Designing a minibinder for a FeoA family protein

A phenylalanine sits on a helix of the target, a FeoA family protein from Vibrionaceae, offering an aromatic ring near a set of strands and charged loops. The binder is an 89-residue helical miniprotein. All structures and changes in binding described here are computed, not measured.

Target sequence: MFGFFKKNKEKHSQQDQQKTLFGAALHTEHKIKQIRQEDQEMAYFLNTLGCFEGEPVTIVSVLSDTYVISVKDARYSIDSDLAKTVVLY

Starting binder: QEEEEERRRRRRRILRILLAAAFFYAELMKNGKFPEYLKTMSKKQLKKNLENIERFIEIIKEYMGDDEKLQIYYESLKIVRIAFKKAIQ

Modelled complex:
Amino acid sequence: MFGFFKKNKEKHSQQDQQKTLFGAALHTEHKIKQIRQEDQEMAYFLNTLGCFEGEPVTIVSVLSDTYVISVKDARYSIDSDLAKTVVLY
Amino acid sequence: QEEEEERRRRRRRILRILLAAAFFYAELMKNGKFPEYLKTMSKKQLKKNLENIERFIEIIKEYMGDDEKLQIYYESLKIVRIAFKKAIQ
Repeated sequence: MFGFFKKNKEKHSQQDQQKTLFGAALHTEHKIKQIRQEDQEMAYFLNTLGCFEGEPVTIVSVLSDTYVISVKDARYSIDSDLAKTVVLY
Repeated sequence: QEEEEERRRRRRRILRILLAAAFFYAELMKNGKFPEYLKTMSKKQLKKNLENIERFIEIIKEYMGDDEKLQIYYESLKIVRIAFKKAIQ
């Protein structure tokens, strides 16, 4: 019931079930699978930071709505909405 | 027309990242966790991030005008800059 209850009780999209930086384990090297294109301006911006398929990314810290990520040895602060656009393997 | 809209989107992207960074550091200082955060970085990483902080300070100074919230973040970033410089030494 628990697993099936979740599917029926809350609206789930395919994106909500995909692993993203939002809520991902901290201090663990993740591998970027893709960047969601719903907001093309923000997706382009993440690309300028070095966020591409196959690129390692680590969450250094999460404070409130802010994720501090490390890409290519540089740390960037992004909000949770941006973190949700970074899909992981 | 197209140039004006592109300039507005670029400004919005830049400010979103600057505000996230300023908010993150302000929260760390408020919670007394800033010294611990600095210890998570090597000197190489501290220097890289100090370069970004210097850039953020200059950009927010350009955009802040009379915006009281941005002025507060600007002052906070200047304090953060000092702390990073001390950690590098």

Each variant is made from the running best and compared with it. Residues belong to the binder unless marked as the target's.

How does A20K, in the first helix, affect the bound state? The starting design has no reliable pose, so A20 has no known partners. The bound state is predicted to be destabilised, and the starting design stays. The lysine variant also lacks a reliable pose, leaving no contacts to explain the result.

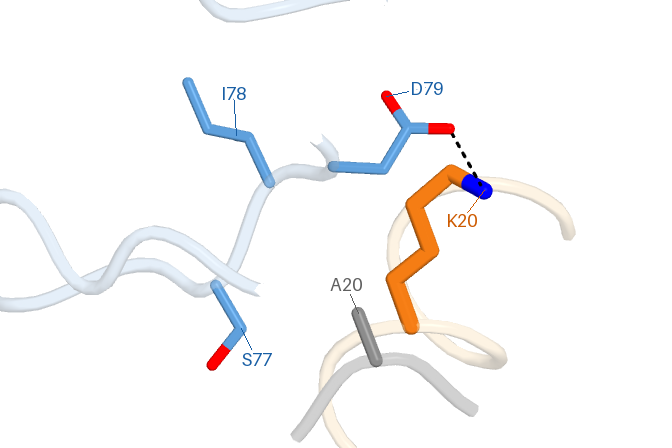
A20K near target S77, I78 and D79, with the old side chain gray, the new one orange and target residues blue, as in all close-ups. Only one of the repeated predictions is pictured each time, with dashes for its possible hydrogen bonds; the text follows the consensus of the predictions, so the two can differ.

What does R13G do to affinity? R13, also in the first helix, likewise has no dependable contacts. Predicted affinity increases, and this becomes the running best. The binder now has a credible pose, with G13 just grazing target M42 and F45. Removing a long, charged side chain probably lets the helix approach this hydrophobic patch.

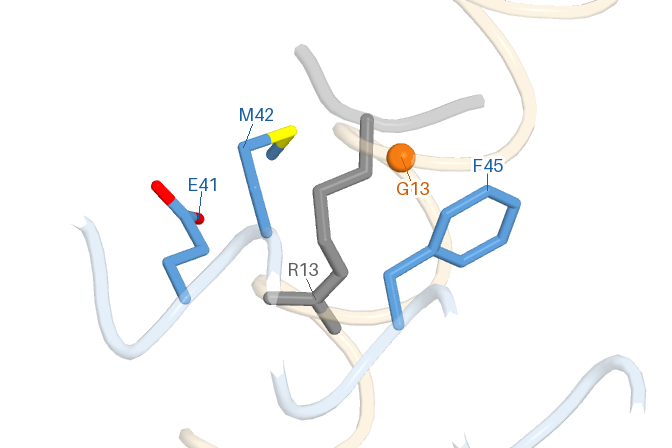
R13G beside target E41, M42 and F45.

Does M41Y help, hurt or make no difference? M41 lies in a loop and rests against target R75. It helps in the model and is carried forward. Y41 keeps the same partner, while Q45 and N49 gain contacts with target D73 and A74, and E6 loses a hydrogen bond to target Y44. An aromatic ring may give the arginine a better surface to lie against.

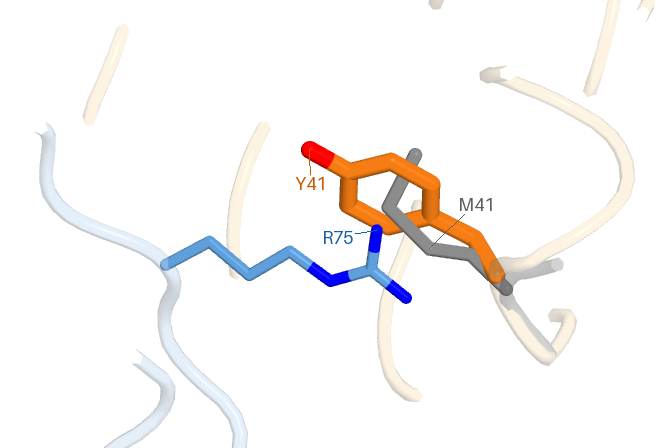
M41Y beside target R75.

Should N49T be avoided? N49, in the third helix, hydrogen-bonds to the backbone of target D73 and R75 and touches target A74. In this design, yes: predicted binding drops sharply, and the change is discarded. No reliable pose remains. The shorter threonine may be unable to reproduce the amide's hydrogen bonds in these surroundings.

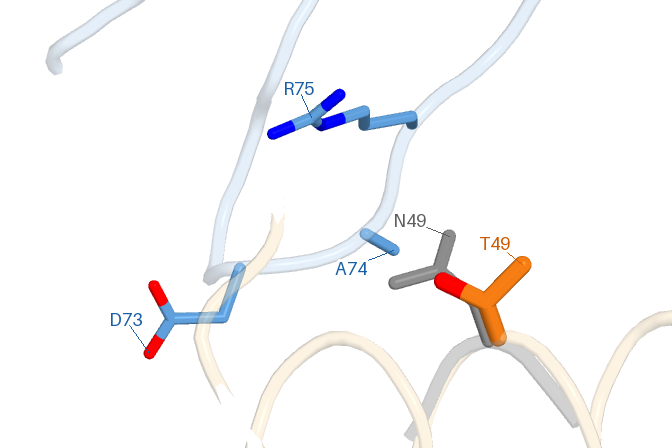
N49T, overlaid on the earlier pose, with target D73, A74 and R75.

What becomes of the bound state with I17F? I17, in the first helix, nestles against target F45 and I78. The modelled complex is strongly destabilised, so isoleucine stays. F17 meets target F45 and Y76 but not I78, and F24 loses target S61. The ring is probably too bulky to let the helix sit as before.

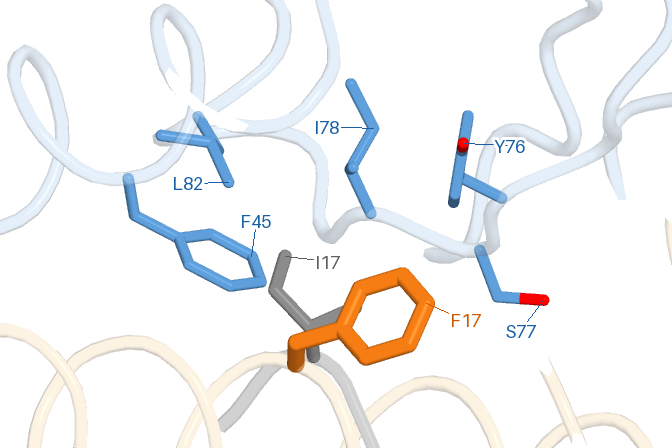
I17F among target F45, Y76, S77, I78 and L82.

How does affinity respond to R9Y+I14M+A20Q+F23Y? These first-helix residues touch target E41, F45, S77 and S64, respectively. Predicted affinity decreases, and the set is dropped. Y9 adds target Y44, M14 keeps target F45, and Q20 hydrogen-bonds to target T66, but Y23 makes only glancing contact and N49 loses target D73 and A74. The larger residues may shift the binder, though no single change can be blamed.

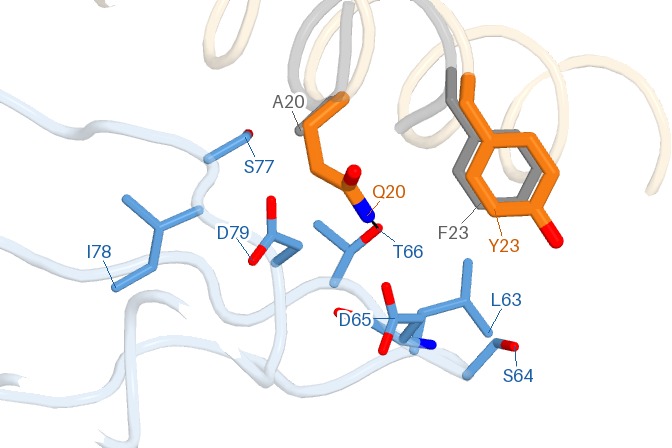
A20Q and F23Y near target L63, S64, T66, S77, I78 and D79.

Is N49S helpful, harmful or neutral? It replaces the asparagine that bonds to the backbone of target D73 and R75. It hurts predicted binding badly and is not kept. The pose is again unreliable, suggesting that a small hydroxyl cannot stand in for the amide here.

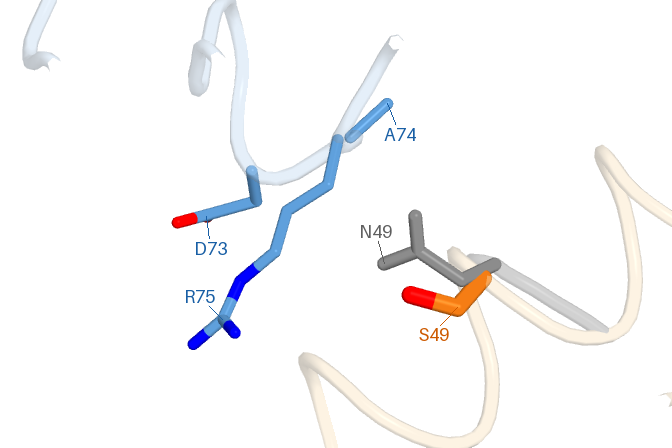
N49S, overlaid on the earlier pose, with target D73, A74 and R75.

Is N49A a change to avoid? The same backbone bonds and the contact with target A74 are at stake. Yes, computed binding falls steeply, and N49 stays. Alanine's side chain cannot hydrogen-bond, and the model finds no dependable pose. This design appears to lean heavily on the asparagine.

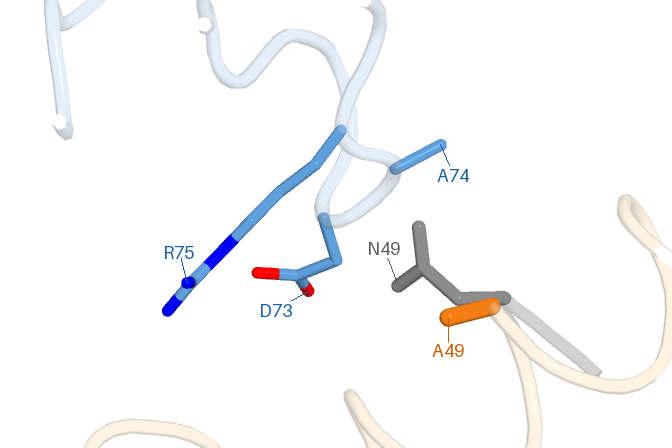
N49A, overlaid on the earlier pose, with target D73, A74 and R75.

How does the bound state fare with Y41F+K44R+N49T+N52Q? Y41 rests on target R75. In the third helix, K44 forms a salt bridge with target D73, N49 bonds to the backbone of target D73 and R75, and N52 hydrogen-bonds to target Y76. The bound state is predicted to be stabilised, and all four changes are carried forward.

F41 still meets target R75, R44 both pairs with and lies against target D73, T49 bonds to the backbone of target R75, and Q52 touches target Y76. Elsewhere, R55 gains a hydrogen bond to target T48, while Y37 loses one to target R75. The threonine that fared so badly alone is tolerated in this company, perhaps because its neighbours compensate. The gain cannot be assigned to any one change.

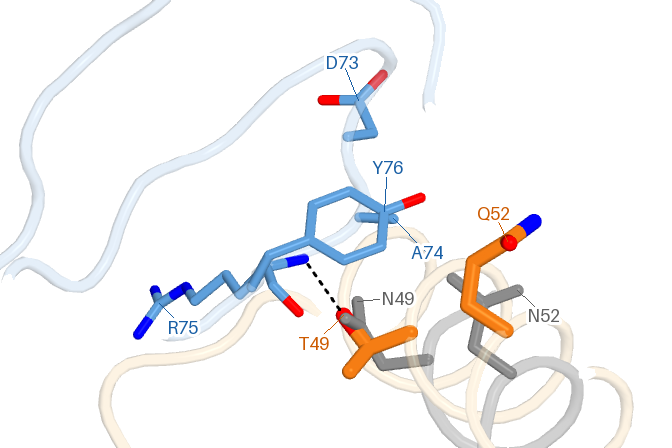
N49T and N52Q with target D73, A74, R75 and Y76.

What is the effect of R55L on affinity? R55, in the third helix, hydrogen-bonds to target T48. Affinity is expected to increase, making this the running best. L55 has no lasting target contact, but Q45 now bonds to target D73, Q52 takes over from T49 at the backbone of target R75, and F24 regains target S61. The benefit seems indirect, perhaps from letting the helix settle differently.

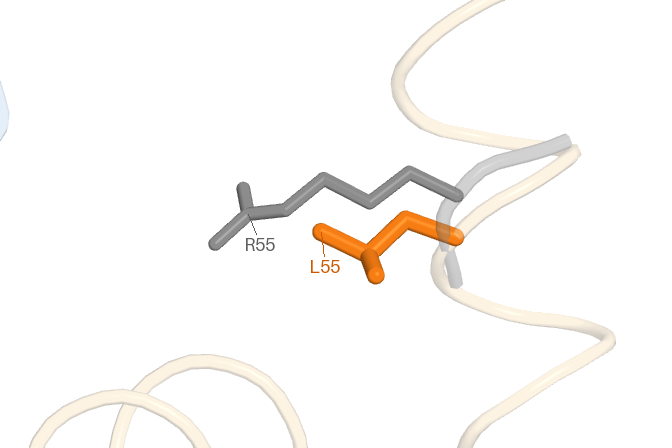
R55L, with the old binder overlaid on the new pose and no target residue close enough to draw.

Does R12A+R16K+F23D+Q45N help, hurt or change nothing? R12 and R16 form salt bridges with target E41 and D79, F23 touches target S64, and Q45 bonds to target D73. It hurts greatly in the prediction and is set aside. K16 keeps its salt bridge and N45 bonds to the backbone of target D73, but A12 and D23 have no steady partners. Losing a charge pair and an aromatic contact together may account for the drop.

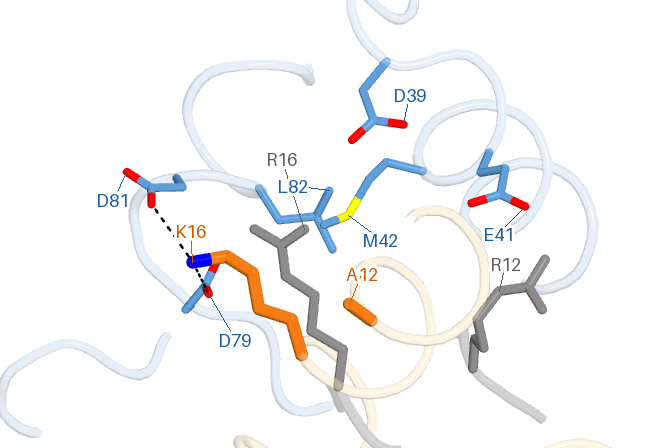
R16K and R12A near target D39, E41, M42, D79, D81 and L82.

Should I14V be avoided? I14, in the first helix, leans on target F45. Not necessarily; it is predicted to be about neutral, and the running best is unchanged. V14 still reaches the ring, so the slightly smaller hydrophobic side chain seems sufficient.

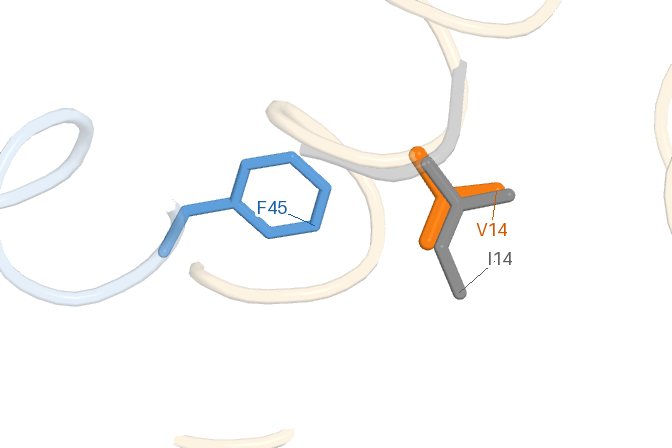
I14V beside target F45.

How does R16Q bear on the bound state? R16 pairs with target D79 and touches target L82. The modelled stability is essentially unaltered, and R16 stays. Q16 hydrogen-bonds to target D79 and touches target M42, while R12 gains a salt bridge with target D39. These contacts may offset the lost charge pair.

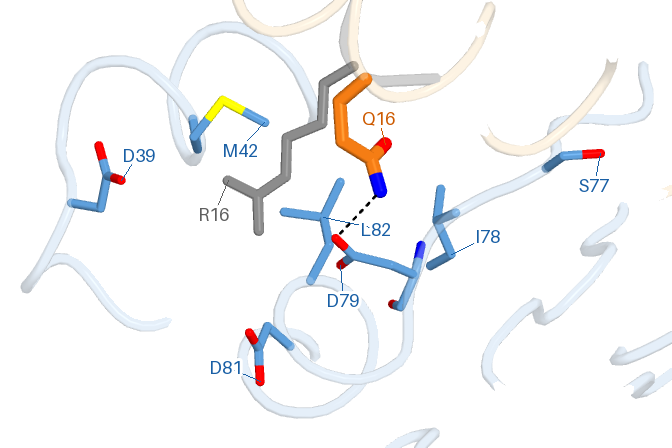
R16Q near target D39, M42, D79, D81 and L82.

Where does K48R take affinity? K48, in the third helix, only brushes target K72, D73 and A74. Predicted affinity decreases sharply, so lysine stays. R48 bonds to the backbone of target K72 and presses against target D73 and A74, but Q45 loses its bond to target D73 and Q52 its bond to the backbone of target R75. The larger end group may disrupt a better arrangement than it creates.

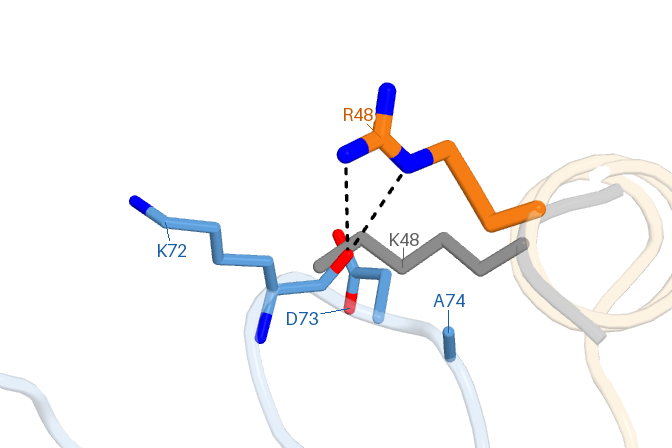
K48R, with the old binder overlaid on the new pose, near target K72, D73 and A74.

Is A21V a help, a hindrance or neither? A21, in the first helix, lightly touches target S77. It is a large hindrance in the model and is dropped. V21 makes fuller contact with that serine, but F23 and F24 lose target S64 and S61, and Q45 loses its bond to target D73. The branched side chain probably wedges the helix away from the strands.

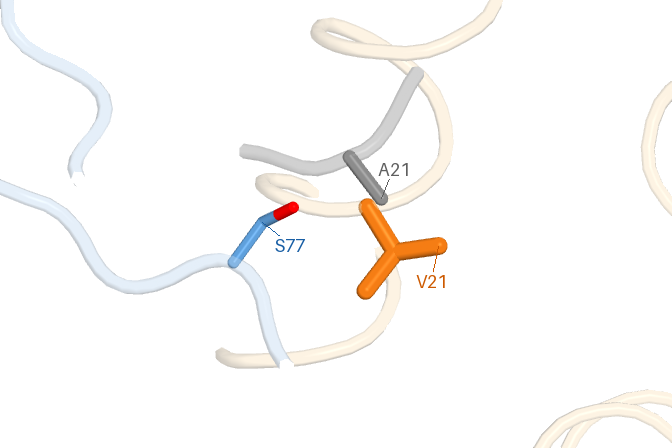
A21V beside target S77.

Is there reason to avoid Y37V? Y37, in the second helix, skims target V60, V68 and R75. Yes, predicted binding drops greatly, and tyrosine stays. No trustworthy pose remains. Such light contacts hardly explain this, though the ring may support the binder's own fold.

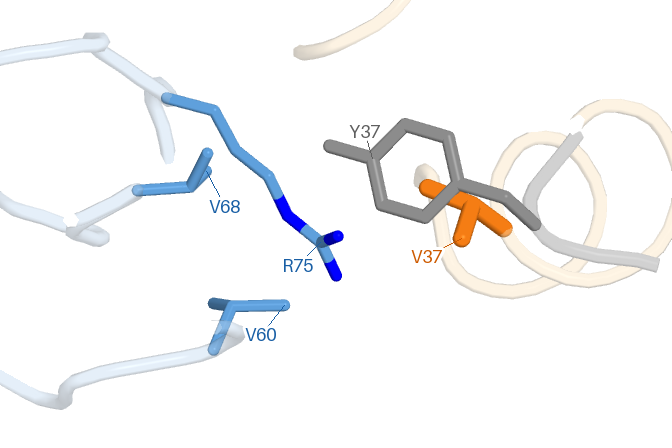
Y37V near target V60, V68 and R75.

What happens to the bound state with R9T+L28W+Y37H+R44M? R9 touches target E41, L28 grazes target L63, Y37 skims target V60, V68 and R75, and R44 pairs with target D73. It is predicted to be strongly destabilised, and the set is discarded. The binder adopts a different pose, with H37 meeting target L49, K72 and Y76 and the other new residues lacking steady partners. Losing the tyrosine and the salt bridge could both contribute.

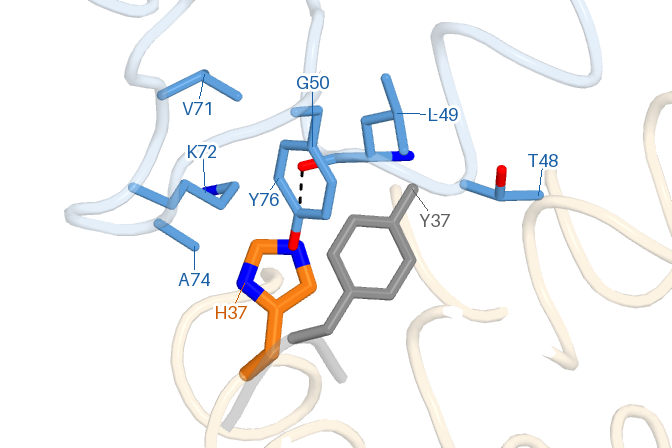
Y37H, with the old binder overlaid on the new pose, near target L49, K72 and Y76.

What does I17F+Q45E+K48A+D67I do to affinity? I17 rests on target F45, Q45 bonds to target D73, K48 brushes the loop around that aspartate, and D67, in a binder loop, has no steady partner. Computed affinity decreases greatly, and the running best stands. F17 spreads across target M42, F45, L49 and Y76, E45 pairs with target R75, A48 touches target D73 and A74, and I67 stays clear. A20, however, loses target S77 and I78. Crowding by F17 would fit its earlier result, but is not isolated here.

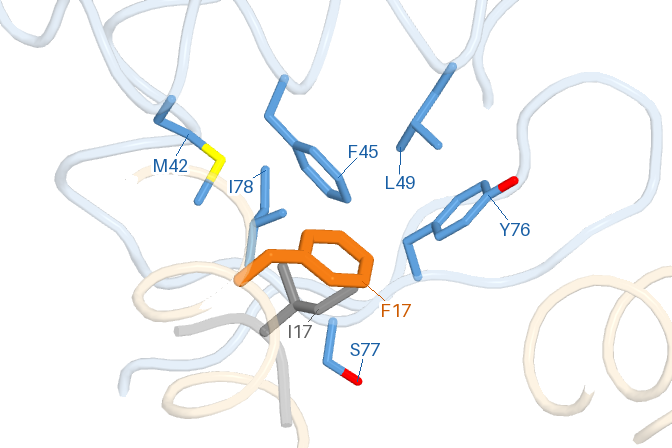
I17F among target M42, F45, L49, Y76, S77 and I78.

The best design overall is R13G+M41F+K44R+N49T+N52Q+R55L, which has a confidently modelled interface and is predicted to bind far better than the start.

Its sequence: QEEEEERRRRRRGILRILLAAAFFYAELMKNGKFPEYLKTFSKRQLKKTLEQIELFIEIIKEYMGDDEKLQIYYESLKIVRIAFKKAIQ

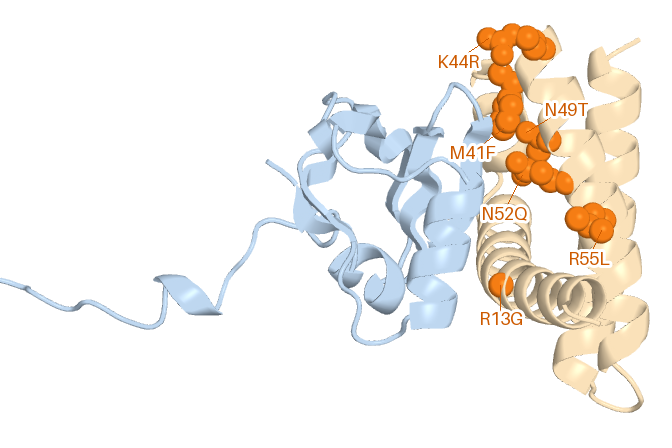
The final complex, with the target pale blue, the binder pale orange and side chains that differ from the start as orange spheres.

So what does this target want from a binder? The predictions favor a first helix that lies close, with glycine at 13, alanines at 20 and 21, and moderate aliphatic side chains at 14 and 17 against target F45. F23, F24 and E27 cover the stretch around target L63. R12 and R16 meet target E41 and D79, although glutamine serves about as well at 16.

On the other side, the predictions favor an aromatic residue at 41 against target R75, with T40 and Q52 hydrogen-bonding to that arginine and R44 and Q45 engaging target D73. Tyrosine is preferred at 37, and leucine over arginine at 55. They argue against extra bulk at 17 or 21, arginine at 48, and replacing an asparagine at 49 on its own. Added contacts at one position often come with a predicted loss when they disturb those elsewhere.